Reading a binder surface on a STAS domain, one edit at a time

The binder covers a mostly greasy patch of its target, with a few polar and charged residues scattered through it. That target is a STAS domain-containing protein from Xanthocytophaga, and the chain shown may be only one domain of it. The binder is a 93-residue minibinder. Everything said here about structure and binding comes from computer modelling, not from laboratory measurement.

Target sequence: MSKGVDIICNDQAEGVAQLTISGNLTLRNATTVKQALIEAQDKYKYLSVLLSEVNALDVSVIQIIMAAKSSNPAIQWNITLSDDIQTLLVRAGLTL

Starting binder sequence: DDEDKEDLAKILKQLLKILKKLLKEIDDEDNAKDKEKLEELKELLQLLIELVKRILKIVEKGEDVDSEGVRFIIIQIINEIEYIIEEYIDLIS

Three stretches of the target form the patch. One helix offers Leu27, Arg28, Thr31 and Lys34. A loop at Leu57 and Asp58 leads into a second helix carrying Val59, Ser60, Gln63, Ile64 and Met66. The third stretch runs from Leu88 through Arg91 and Ala92 to Leu94. The binder meets them with its second and third helices and the loop between. In the starting model, its Leu44, Leu47 and Leu51 lie against the first two stretches, Phe72 and Ile73 against the third, and Glu80 near Asp58.

Each candidate below is compared with the parent, meaning the best design so far. An edit is carried forward only when its candidate becomes the new parent.

1. Does the E43F, R54S candidate enhance binding of the binder to the target? Both positions are on the binder's second helix. Glu43 only grazes the target's Thr31, while Arg54 lies against Met66.
Prediction: No, it reduces binding, and by a large margin. The model no longer settles on a dependable arrangement of the two proteins, so there are no new contacts to read. One edit swaps a charge for a large ring and the other shortens a long side chain; the pair doesn't show which matters more. The parent stays.

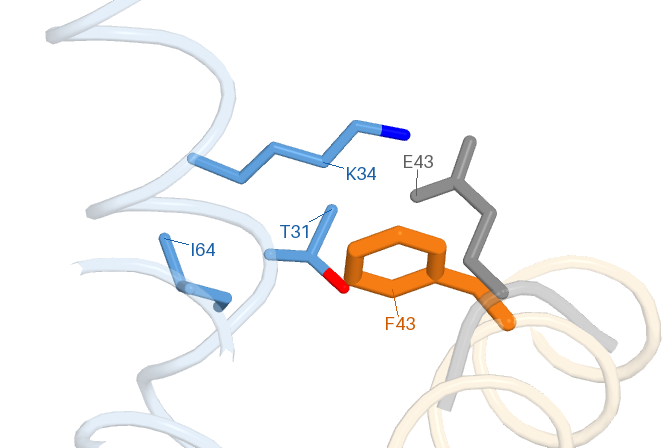
Close-up of E43F, with the old side chain in gray, the new one in orange and the target's Thr31, Lys34 and Ile64 in blue. Here and below, any dashes link polar atoms that lie close in one sampled model; some don't hold up in repeat predictions, and the text doesn't count them.

2. Could L47Y together with L51V boost the affinity of the binder for the target? Leu47 sits on helix 2 against the target's Gln63 and Ile64. Leu51, one turn along, touches Val59 and Gln63.
Prediction: No, it likely reduces binding. Tyr47 keeps Ile64 but trades Gln63 for Lys34, and Val51 holds both old contacts. Elsewhere, the binder's Glu43 gains a salt bridge with Lys34 and Leu48 reaches Ser60. These contacts don't explain the decline, and the two edits can't be separated. The parent stays.

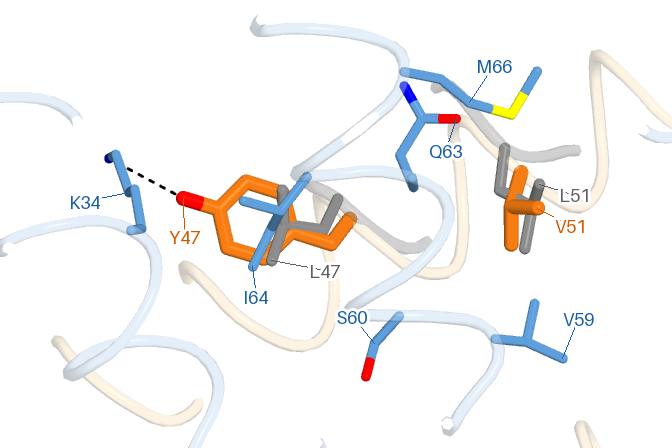
Close-up of L47Y and L51V with the target's Lys34, Val59, Ser60, Gln63, Ile64 and Met66.

3. Characterise the effect of E80V on binding to the target. Glu80, on the binder's third helix, touches Leu27 and Val59. Its side chain hydrogen-bonds to Ser60 and to the backbone of Val59 and Ser60, although it also sits close to the like-charged Asp58.
Prediction: Unfavourable; binding suffers badly. No trustworthy pose emerges. Valine removes the repulsion from Asp58, but it can't make the side chain's hydrogen bonds, and that loss is the likelier reason. The parent stays.

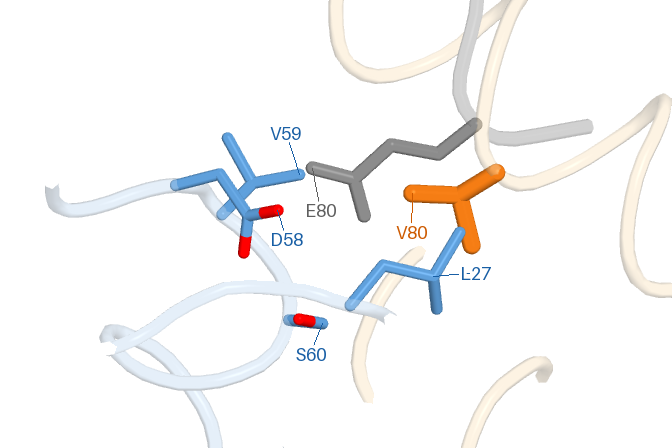
Close-up of E80V with the target's Leu27, Asp58, Val59 and Ser60.

4. Is binding better after E40D and E80K, or not? Glu40, on helix 2, touches Thr31 and hydrogen-bonds to it. Glu80 has the hydrogen bonds to Val59 and Ser60 described above, beside Asp58.
Prediction: Not. It's much worse, and the modelled complex is again unreliable. On charge alone, a lysine near Asp58 looks attractive, but it gives up glutamate's hydrogen-bonding pattern. E40D keeps the charge on a shorter side chain, so it may contribute too. This pair can't divide the blame, and the parent stays.

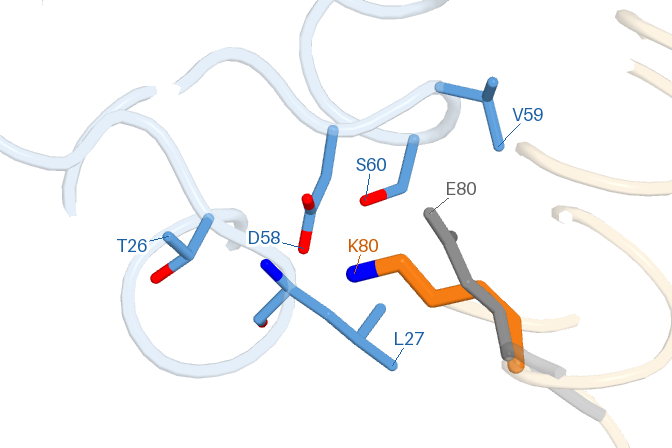
Close-up of E80K, laid onto the earlier design's pose, with the target's Thr26, Leu27, Asp58, Val59 and Ser60.

5. If we introduced F72D and Q76I, should we expect the binder to improve? Both residues are on helix 3. Phe72 rests against the target's Leu88, and Gln76 against Val59.
Prediction: No, expect a steep decline, with no dependable pose. A likely contributor is F72D, which sets a negative charge where a greasy ring met a leucine. Q76I puts a greasy side chain near a valine, which looks reasonable on paper, but the pairing leaves its own effect unknown. The parent stays.

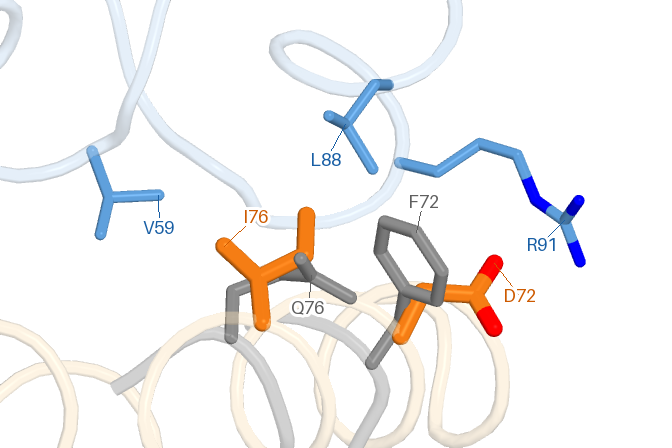
Close-up of Q76I and F72D with the target's Val59, Leu88 and Arg91.

6. What's the binding verdict on E50Y? Glu50 is on helix 2, at the margin of the interface, where it makes only slight contact with the target's Gln63.
Prediction: Unfavorable; much weaker binding. The complex is not confidently placed, even though the old residue contributes little. The contacts don't explain so large a drop. Tyrosine is bulkier and uncharged, so crowding is one possibility. The parent stays.

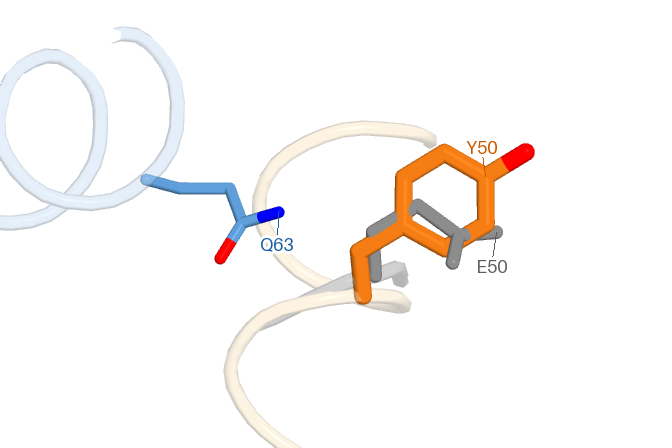
Close-up of E50Y with the target's Gln63.

7. Does the I73R candidate enhance binding of the binder to the target? Ile73, on helix 3, nestles against the target's Ala92.
Prediction: No, it reduces binding sharply, and the model loses its confident arrangement. The probable reason is polarity: arginine brings a long, charged side chain to a spot where two greasy residues meet. The parent stays.

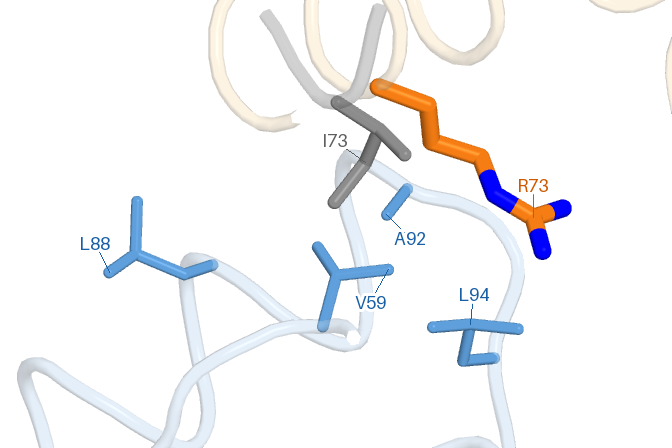
Close-up of I73R with the target's Val59, Leu88, Ala92 and Leu94.

8. Could L51A with F72V boost the affinity of the binder for the target? Leu51 touches Val59 and Gln63 from helix 2, and Phe72 touches Leu88 from helix 3.
Prediction: Yes, it likely boosts binding, and by a large margin. Both smaller residues keep their predecessors' contacts. Elsewhere, Ile55 reaches Leu94, Ile58 reaches Gly93 and Val65 reaches Ala92, while Gln76 and Glu80 lose touch with Val59 and Glu80 drops its hydrogen bond to the backbone of Ser60. Perhaps the trimmed side chains let the helices settle differently, but the pair shares the credit. Both edits are carried forward in the new parent.

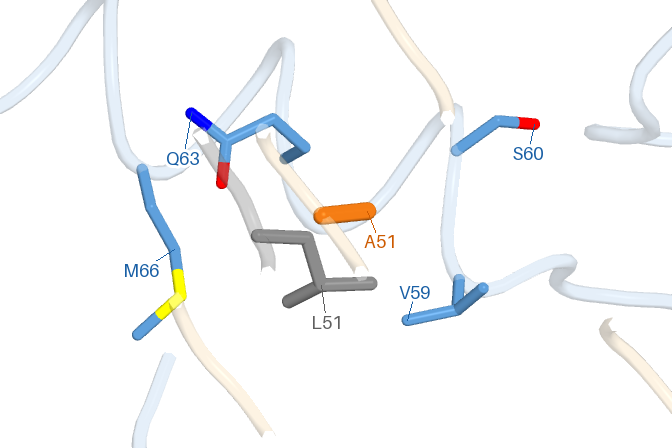
Close-up of L51A with the target's Val59, Ser60, Gln63 and Met66.

9. Characterise the effect of E80K on binding to the target, now alone and in the new parent. Here Glu80 touches Leu27 and Asp58 and keeps its hydrogen bond to the side chain of Ser60.
Prediction: Unfavourable; binding suffers badly, and the pose is lost. With no partner edit to share the blame, the swap itself is at fault in this parent. Losing the bond to Ser60 is a plausible reason, and removing the like charge beside Asp58 doesn't make up for it. The parent stays.

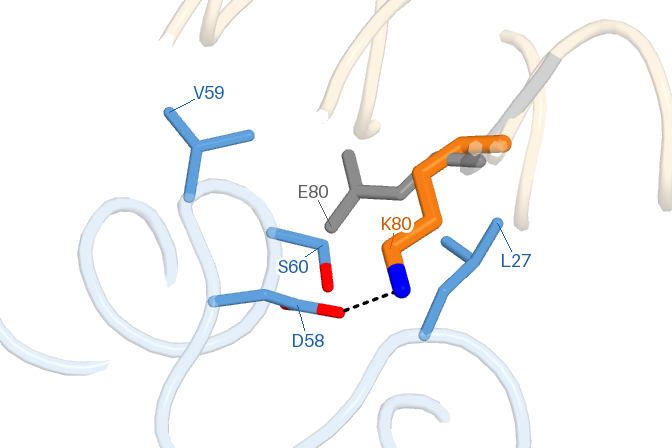
Close-up of E80K with the target's Leu27, Asp58, Val59 and Ser60.

10. Is binding better after E68L and E80K, or not? Glu68, early in helix 3, lies against the target's Arg91. Glu80 is as in the previous candidate.
Prediction: Not. It's much worse. This time Lys80 does form a salt bridge with Asp58 and still touches Leu27, but the hydrogen bond to Ser60 is gone. Leu68 scarcely meets Arg91, Val65 and Ile73 both leave Ala92, and Gln76 loses a hydrogen bond to the backbone of Leu57. One new salt bridge apparently doesn't repay those losses. The parent stays.

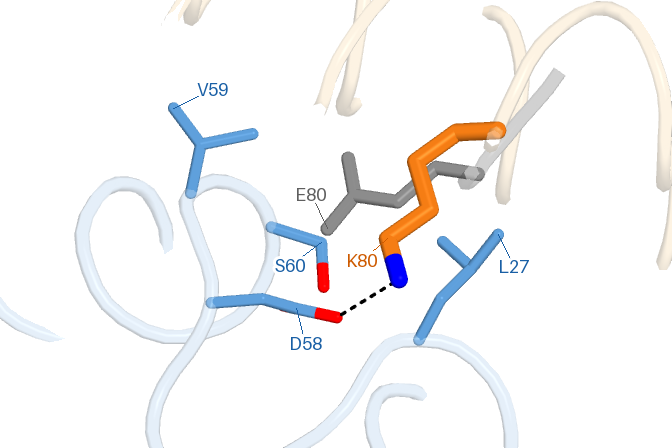
Close-up of E80K with the target's Leu27, Asp58, Val59 and Ser60.

11. If we introduced V65T, should we expect the binder to improve? Val65 sits in the loop before helix 3 and touches the target's Ala92.
Prediction: No, expect no meaningful change. Thr65 keeps the contact with Ala92. Valine and threonine are nearly the same size, which probably explains the tie. The edit is not carried forward.

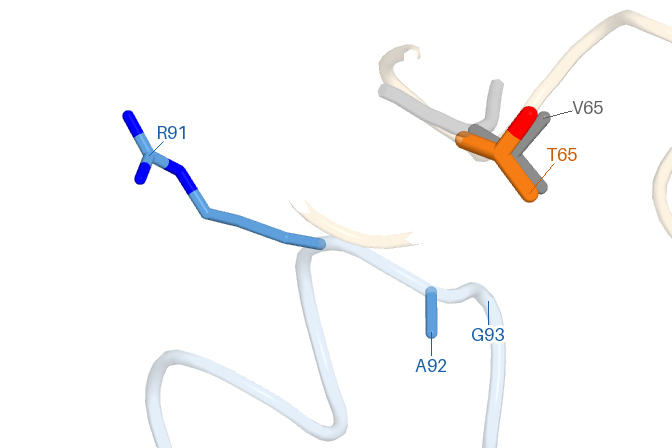
Close-up of V65T with the target's Arg91, Ala92 and Gly93.

12. What's the binding verdict on L47F with I77V? Leu47 rests against Ile64 in this parent, and Ile77, on helix 3, just brushes Val59.
Prediction: Unfavorable; weaker binding. Phe47 holds Ile64 and adds Lys34, while Val77 brushes Val59 as before. The extra contact brings no benefit, and the contacts don't say why. The larger ring may fit less comfortably than leucine, though I77V could also play a part. The parent stays.

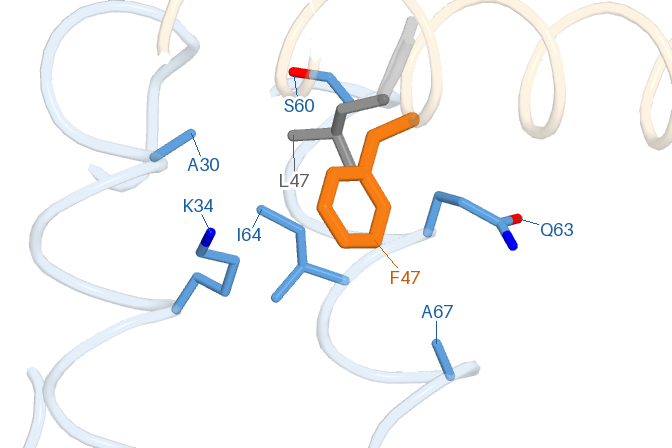
Close-up of L47F with the target's Ala30, Lys34, Ser60, Gln63, Ile64 and Ala67.

13. Does the E40R candidate enhance binding of the binder to the target? Glu40 touches Thr31 and hydrogen-bonds to it from helix 2.
Prediction: No, it reduces binding. Arg40 makes only passing contact with Thr31, and the hydrogen bond disappears. That loss is the likely reason. The parent stays.

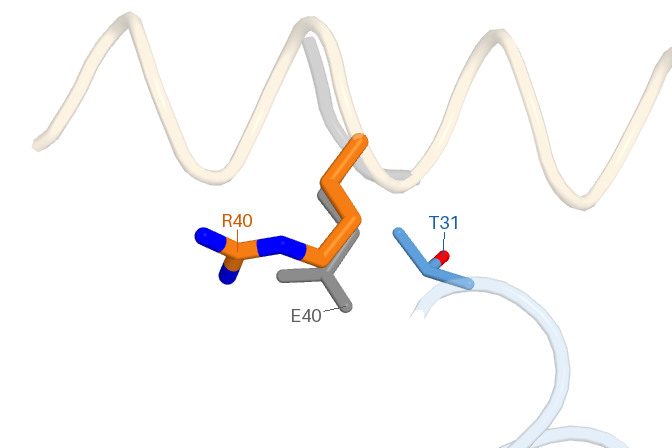
Close-up of E40R with the target's Thr31.

14. Could G69A with L91A boost the affinity of the binder for the target? Gly69, on helix 3, only skims Leu88, Arg91 and Ala92. The binder's own Leu91, near the chain's end, has no steady contact with the target.
Prediction: Yes, it likely boosts binding. Ala69 now rests against Arg91 and Ala92, and Ile77 gains Val59. In exchange, Ile55 leaves Leu94, Ile73 leaves Ala92, and Gln76 loses its hydrogen bond to the backbone of Leu57. The added methyl group at 69 may help by filling space, but L91A isn't ruled out as a contributor. Both edits are carried forward.

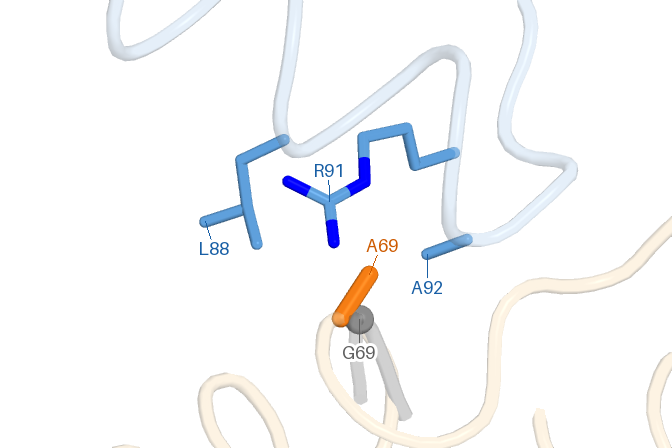
Close-up of G69A with the target's Leu88, Arg91 and Ala92.

15. Characterise the effect of K37V on binding to the target. Lys37, near the start of helix 2, has no steady contact with the target.
Prediction: Neutral; binding is essentially unaltered. Val37 doesn't reach the target either, which fits the result. The edit is not carried forward.

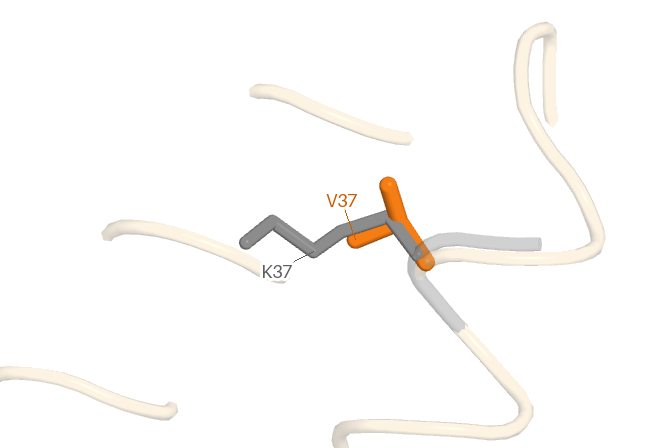
Close-up of K37V, where no target residue is close enough to be drawn.

16. Is binding better after Q76M, or not? Gln76, on helix 3, lightly meets Leu57, Asp58 and Val59.
Prediction: Better, yes. Met76 lies firmly against Val59. Leu48 gains Ser60 and Ile73 regains Ala92 and adds Leu94, while Ala51 loses Val59 and Ile58 loses Gly93 and Leu94. A greasy, flexible side chain probably suits a valine better than a polar amide does. As a single edit, Q76M earns the credit itself, and it is carried forward.

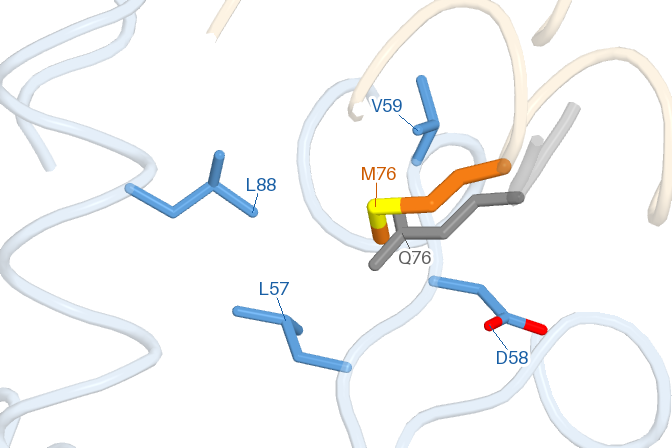
Close-up of Q76M with the target's Leu57, Asp58, Val59 and Leu88.

17. If we introduced A51Y and A69T, should we expect the binder to improve? Ala51 touches Gln63, and Ala69 touches Arg91 and Ala92.
Prediction: No, expect a steep decline, with no reliable pose. Both edits enlarge a small side chain at the interface, tyrosine far more so, and crowding is the likely trouble. The pair can't say which one does the damage. The parent stays.

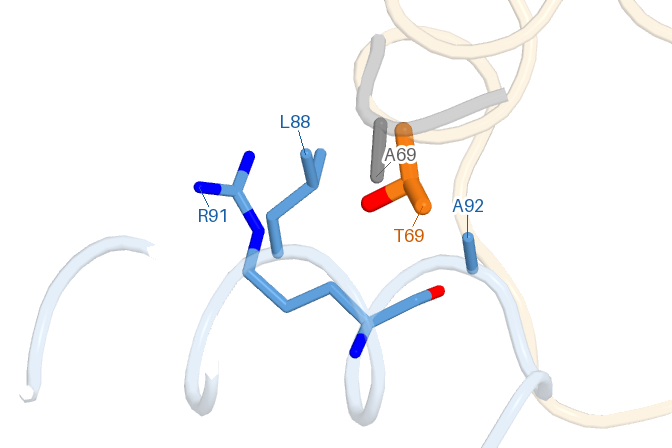
Close-up of A69T, laid onto the earlier design's pose, with the target's Leu88, Arg91 and Ala92.

The overall best is therefore the candidate from paragraph 16, which carries L51A, F72V, G69A, Q76M and L91A. It is predicted to bind far better than the starting design, through a confidently modelled interface.

Final binder sequence: DDEDKEDLAKILKQLLKILKKLLKEIDDEDNAKDKEKLEELKELLQLLIEAVKRILKIVEKGEDVDSEAVRVIIIMIINEIEYIIEEYIDAIS

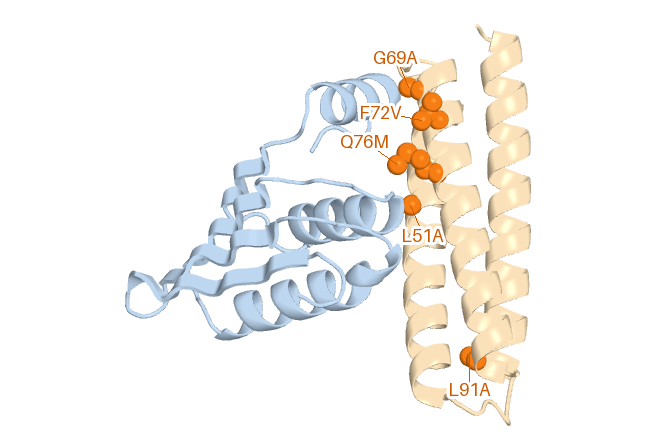
The whole final complex, with the target in pale blue, the binder in pale orange and the side chains that differ from the start as orange spheres.

What does this target want from a binder? The predictions favor a greasy core with a few well-placed polar contacts. At 73, keep isoleucine against Leu88, Ala92 and Leu94, since arginine there is strongly disfavored. At 76, methionine suits Val59. At 72, valine serves against Leu88, and a negative charge looks risky, though it was only tried with a partner edit. At 47, leucine looks safer than phenylalanine or tyrosine, again with partners present.

Glutamate at 80 is the clearest polar requirement. Valine and lysine both fail there, even when lysine pairs with Asp58, so hydrogen bonding to Ser60 and its neighborhood seems to matter more than matching charge. Glutamate at 40 should stay for Thr31. In the final model, Glu43 and Asp66 also form salt bridges with Lys34 and Arg91, which makes them sensible to keep.

Small residues appear to suit 51 and 69, where alanine sits in the best design, though neither was tested alone. Avoid tyrosine at 50. Position 65 tolerates valine or threonine, and 37 is free to vary between lysine and valine. The broader lesson is to judge an edit by the contacts it gives up as well as the ones it gains.